# Editing a nanobody against PERMA_0362

The starting design was a nanobody (VHH) modelled against the UPF0102 protein PERMA_0362 from Persephonella marina.

Target sequence: MFSWIKGKEGEDKAVEYLRNSGYRILERNFRSRFGEIDIIAEDNGTIVIVEVRSKGSTGYGYPEESIDHKKVRKIIKTAQFYLLKRDIKGKQVRFDIISIVNNNIFHIKNAFDLDY

Starting nanobody: EVQLLESGGGLVQPGGSLRLSCAASGFTISSTYMYWVRQAPGKGPEWVSTISSRSGSTYYADSVKGRFTISRDNSKNTLYLQMNSLRAEDTAVYYCAKLVFTYDDGIFLYRGQGTLVTVSS

However plausible, all structures and binding effects described here were computed, not measured. Numbering runs sequentially along each chain, without an antibody scheme.

The binder's framework residues Val37, Pro45 and Trp47 gathered around target Phe106. CDR1 lay against target Ala111 through Asp113, and CDR2 touched target Asn110. CDR3 spread across the target's Tyr60 loop, the helix bearing Lys71, and strand residues Ile97 and Ile108. This design was the first baseline, the best design so far against which a mutant was judged.

## 1. Y33N and T50L

Binder Tyr33 rested on target Ala111, Phe112 and Tyr116 and hydrogen-bonded to Asp113, while binder Thr50 grazed target Lys109 and Asn110. In the prediction, the edits seemed not to matter for binding, and they were dropped.

Asn33 bonded to the target's Ala111 backbone, and Leu50 met target Asn110, perhaps offsetting the lost ring.

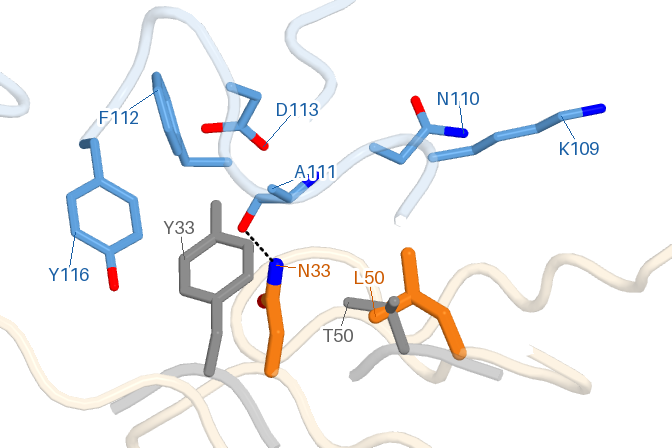
Y33N and T50L, with old side chains gray and new ones orange, beside target Asn110, Ala111 and Asp113 in blue. Dashes in these pictures mark polar contacts in a single prediction; only those that persist from model to model count as bonds in the text.

## 2. R54K and F108R

Binder Arg54 brushed target Asp115, and binder Phe108 lay on target Tyr60 and Gly61. With both edits, predicted affinity rose, and this mutant became the baseline.

Lys54 made no lasting contact. Arg108 kept the ring's partners, and binder Leu109 gained a backbone hydrogen bond with target Gly61. CDR3 may have seated better, though neither edit was tested alone.

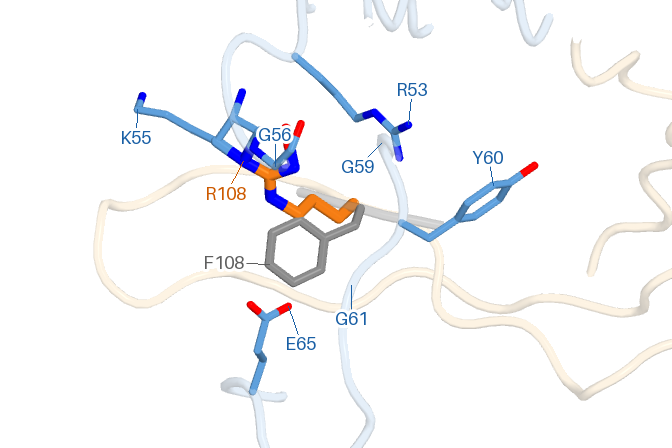
F108R near target Arg53, Tyr60, Gly61 and Glu65.

## 3. Y33P, I107L and L109N

Binder Tyr33 covered the target's Phe112 patch, Ile107 touched target Lys71, and Leu109 lay among target Tyr60, Phe106 and Ile108. In predicted binding, this mutant was inferior to the baseline and was discarded.

The binder shifted, leaving Pro33 on target Tyr116, Leu107 on target Phe106 and Asn109 bonded to target Glu64. Polar asparagine probably suited leucine's hydrophobic site poorly.

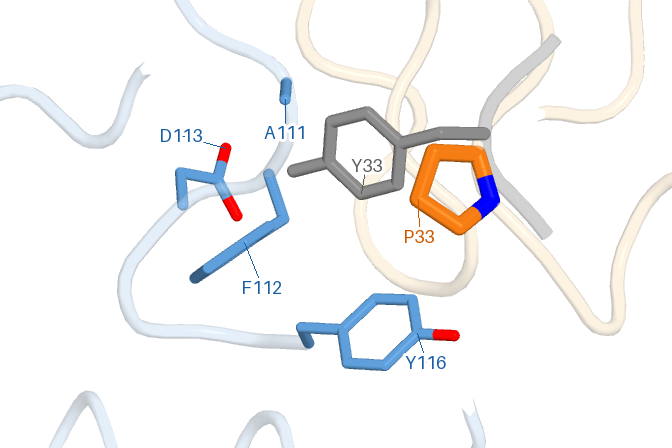
Y33P beside target Ala111, Phe112, Asp113 and Tyr116.

## 4. I107R

Binder Ile107 leaned against target Lys71. Arginine here seemed to hurt predicted binding severely, so the baseline stood.

No reliable pose emerged to supply an explanation, although a positive charge beside that lysine could be unfavorable.

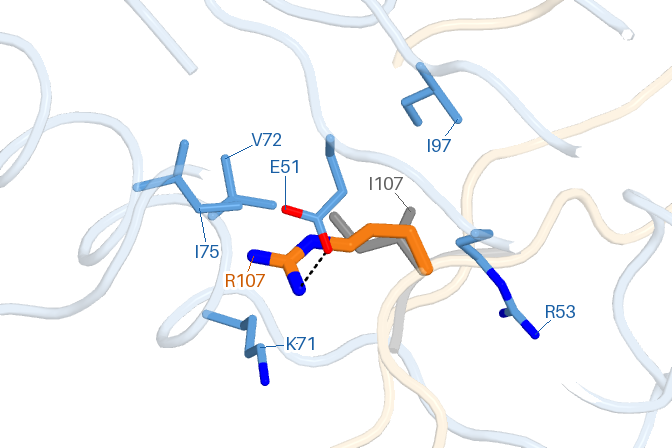
I107R with target Arg53, Lys71, Val72 and Ile97.

## 5. Y33S, I107L and L109F

Binder Tyr33, Ile107 and Leu109 touched the target around Phe112, Lys71 and Ile108, respectively. With all three replaced, predicted affinity held steady, and the baseline stayed.

Ser33 bonded to the target's Ala111 backbone. Leu107 and Phe109 both reached target Ile97, and the backbone bond to target Gly61 survived. New hydrophobic packing may have balanced the loss of tyrosine.

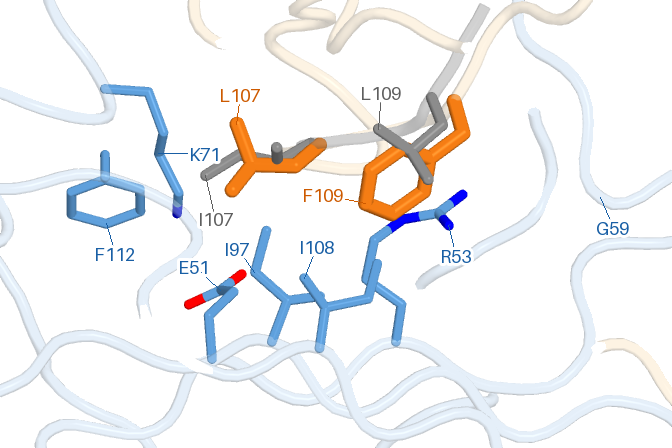
L109F and I107L among target Arg53, Ile97 and Ile108.

## 6. L99F

Binder Leu99 only skimmed target Ile97 and Tyr116. Phenylalanine left modelled binding weaker than the baseline's and was not kept.

The ring settled against target Ile97 and Ile108, but binder Val100 and Arg108 lost target Gly61. The added bulk possibly displaced the rest of CDR3.

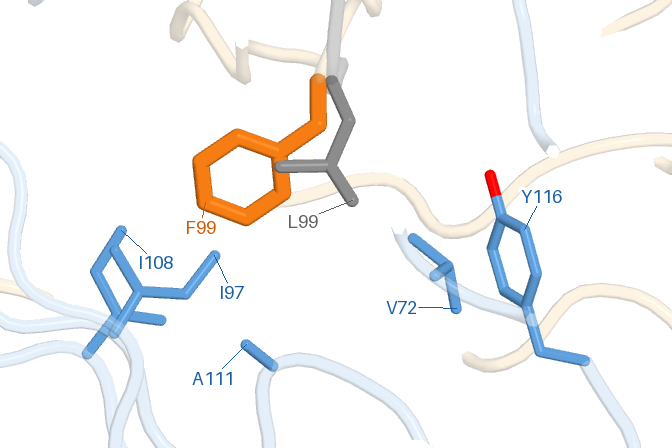
L99F near target Ile97, Ile108 and Tyr116.

## 7. S53K, F101L and D105Q

Binder Ser53 had no stable partner. Phe101 bonded to the target's Ser66 backbone and touched its Asp68, His69, Val72 and Tyr116, while Asp105 held target Lys71 and Lys74. The edits appeared to make no difference to predicted binding and were set aside.

Lys53 reached target Tyr116, Leu101 stayed near target Asp68, and Gln105 moved to target Gly56 and Ser57. These contacts perhaps compensated for the lost salt bridge to target Lys74.

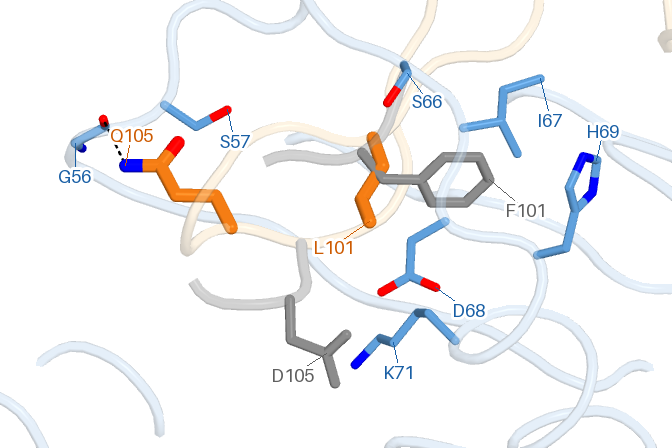
F101L and D105Q with target Gly56, Ser57, Asp68 and Lys71.

## 8. L109N

Binder Leu109 nestled among target Tyr60, Phe106 and Ile108, its backbone bonded to Gly61. With asparagine there, computed affinity fell sharply, and the edit was rejected.

Asn109 bonded to target Ser99 instead, the binder moved, and CDR1 lost hydrogen bonds to target Ala111 and Asp113. This single edit suggested that a hydrophobic side chain here anchored the pose.

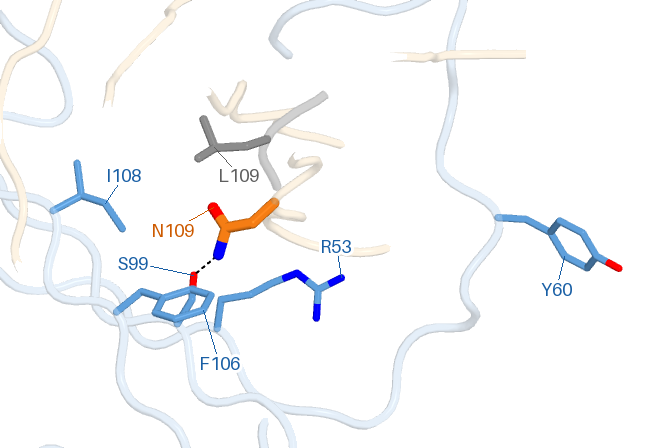
L109N among target Tyr60, Ser99, Phe106 and Ile108.

## 9. T50L, D104Y and R108W

Binder Thr50 lightly touched target Ile108 through Asn110, Asp104 had no steady partner, and Arg108 lay on target Tyr60 and Gly61. The mutant was predicted to bind far less well than the baseline, which remained.

It could not be placed with confidence, so contacts could not explain the drop or single out an edit.

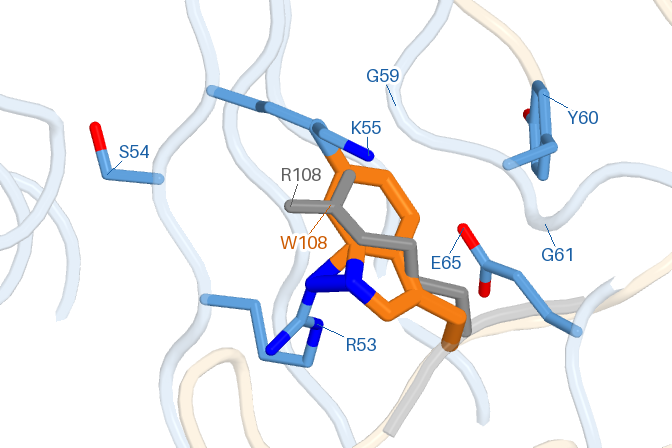
R108W near target Arg53, Tyr60, Gly61 and Glu65.

## 10. S52K and D105Y

Binder Ser52 made no consistent contact, whereas Asp105 touched target Lys71 and formed a salt bridge with target Lys74. The pair seemed to harm modelled binding and was dropped.

Lys52 gained a salt bridge to target Asp113, but Tyr105 kept only its backbone bond to target Lys71. The new charge pair may not have repaid the lost contacts.

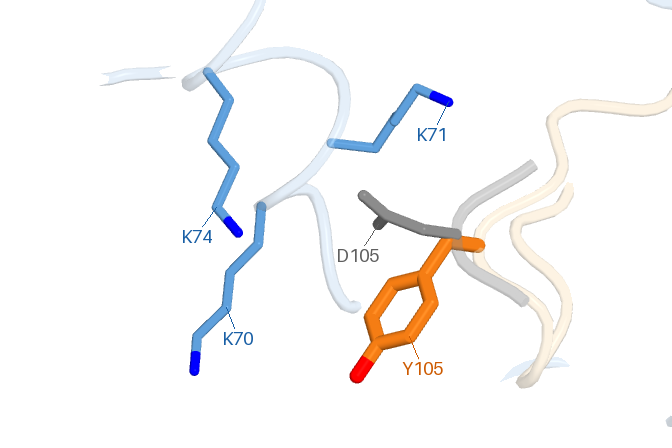
D105Y beside target Lys70, Lys71 and Lys74.

## 11. T32I, Y59V and F101T

Binder Thr32 grazed target His69 and Tyr116, Tyr59 touched target Asn110, and Phe101 lay along the target's Ser66 loop. Expected affinity was about unchanged by these edits, and none was retained.

Ile32 and Val59 largely kept the old contacts. Thr101 preserved the bond to target Ser66 and added one to the target's Asp68 backbone, suggesting that the ring was dispensable.

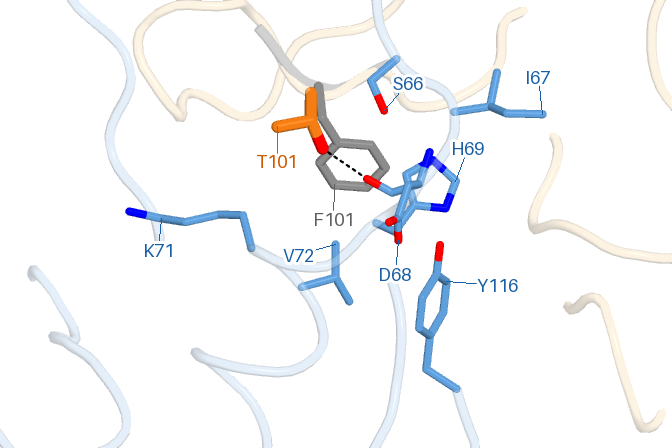
F101T with target Ser66, Asp68 and His69.

## 12. Y33S and L109F

Binder Tyr33 engaged target Ala111 through Asp113 and Tyr116, while Leu109 touched target Tyr60, Phe106 and Ile108. For predicted binding, this mutant ranked below the baseline and was discarded.

Ser33 bonded to target Ala111, and Phe109 met target Ile97 and Ile108 but lacked the bond to Gly61. Mutant 5 differed only by including I107L, so that leucine apparently helped in this setting.

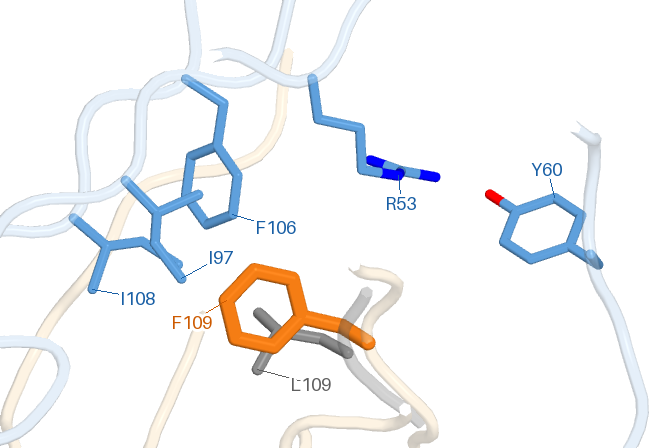
L109F among target Tyr60, Ile97, Phe106 and Ile108.

## 13. Y33P, G106R and I107L

Binder Tyr33 made two hydrogen bonds to target Asp113, Gly106 had no regular partner, and Ile107 touched target Lys71. Together the edits seemed to help predicted binding slightly, giving a new baseline.

Pro33 lost those bonds but still rested on target Phe112 and Tyr116, and Arg106 only brushed target Arg53. Leu107 added contact with target Ile97 and a backbone bond to target Arg53, a plausible but unisolated source of the gain.

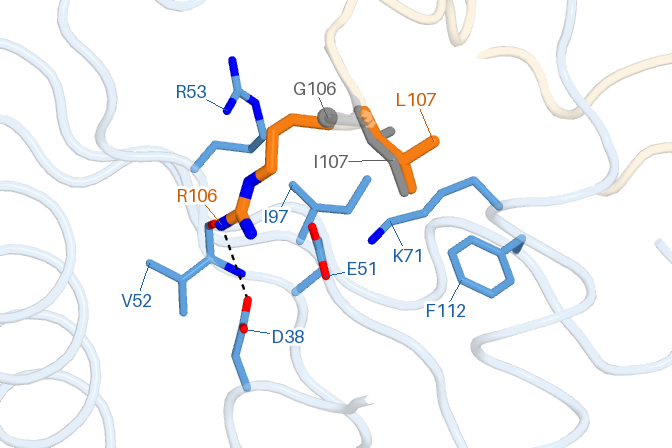
I107L and G106R near target Glu51, Arg53, Lys71 and Ile97.

## 14. F101G

In the new baseline, binder Phe101 pressed against target Ile67, Asp68, Lys71 and Val72. With glycine there, predicted affinity rose greatly, and the edit was carried forward.

Gly101 formed backbone-to-backbone hydrogen bonds with target Ser66 and Asp68. Binder Val2, Trp47 and Thr50 also gained bonds to the target's backbone. Removing the side chain probably allowed a closer fit than phenylalanine, leucine or threonine had, though the latter two were tried with other edits on an earlier baseline.

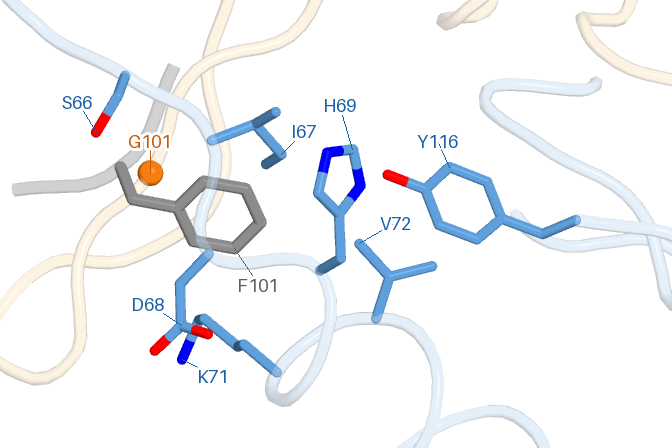
F101G beside target Ser66, Ile67, Asp68 and Val72.

## 15. P33Y, R106D and R108F

Binder Pro33 touched target Phe112 and Tyr116. By now, Arg106 formed salt bridges with target Asp38 and Glu51, and Arg108 formed one with target Glu65. In modelled binding, the mutant was far inferior to the baseline and was rejected.

Tyr33 recovered its old contacts, but Asp106 scarcely reached target Arg53, Phe108 lay on target Lys55, and the pose changed. Losing the salt bridges was the likeliest cause, although the edits were not separated.

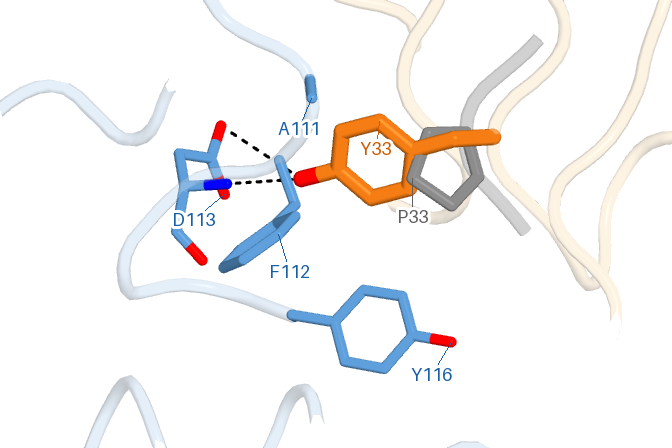
P33Y with target Ala111, Phe112, Asp113 and Tyr116.

## What the target wants

The best design was mutant 14, carrying Y33P, R54K, F101G, G106R, I107L and F108R. It was predicted to bind far better than the start, with a confidently modelled interface.

Final nanobody: EVQLLESGGGLVQPGGSLRLSCAASGFTISSTPMYWVRQAPGKGPEWVSTISSKSGSTYYADSVKGRFTISRDNSKNTLYLQMNSLRAEDTAVYYCAKLVGTYDDRLRLYRGQGTLVTVSS

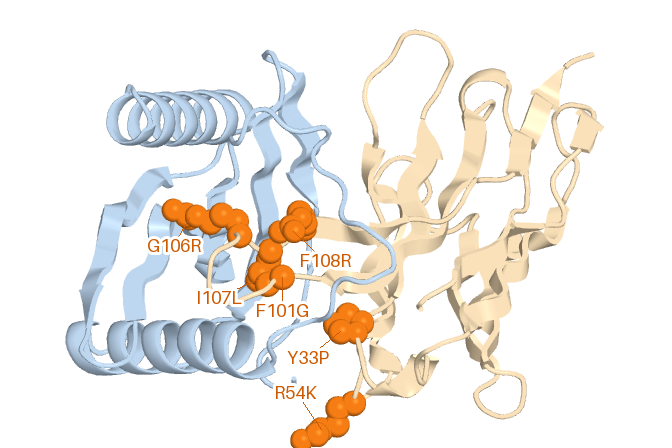
The final complex, with the target pale blue, the binder pale orange and the side chains that differ from the start as orange spheres.

The predictions favor hydrophobic side chains at two CDR3 positions: Leu109 against target Tyr60, Phe106 and Ile108, and Leu107 against target Val72, Ile97 and Phe112. They favor glycine at binder position 101, pairing backbone to backbone with target Ser66 and Asp68. They also appear to favor arginines at binder positions 106 and 108, facing target Asp38, Glu51 and Glu65. Binder Tyr35, Val37, Pro45 and Trp47 support this arrangement along target Phe106 through Ala111, and proline can serve at binder position 33.

On the binder, the predictions disfavor asparagine at 109, arginine at 107 and phenylalanine at 99. Less certainly, since these edits came in groups, they also disfavor tyrosine at 105, aspartate at 106 and an aromatic ring at 108.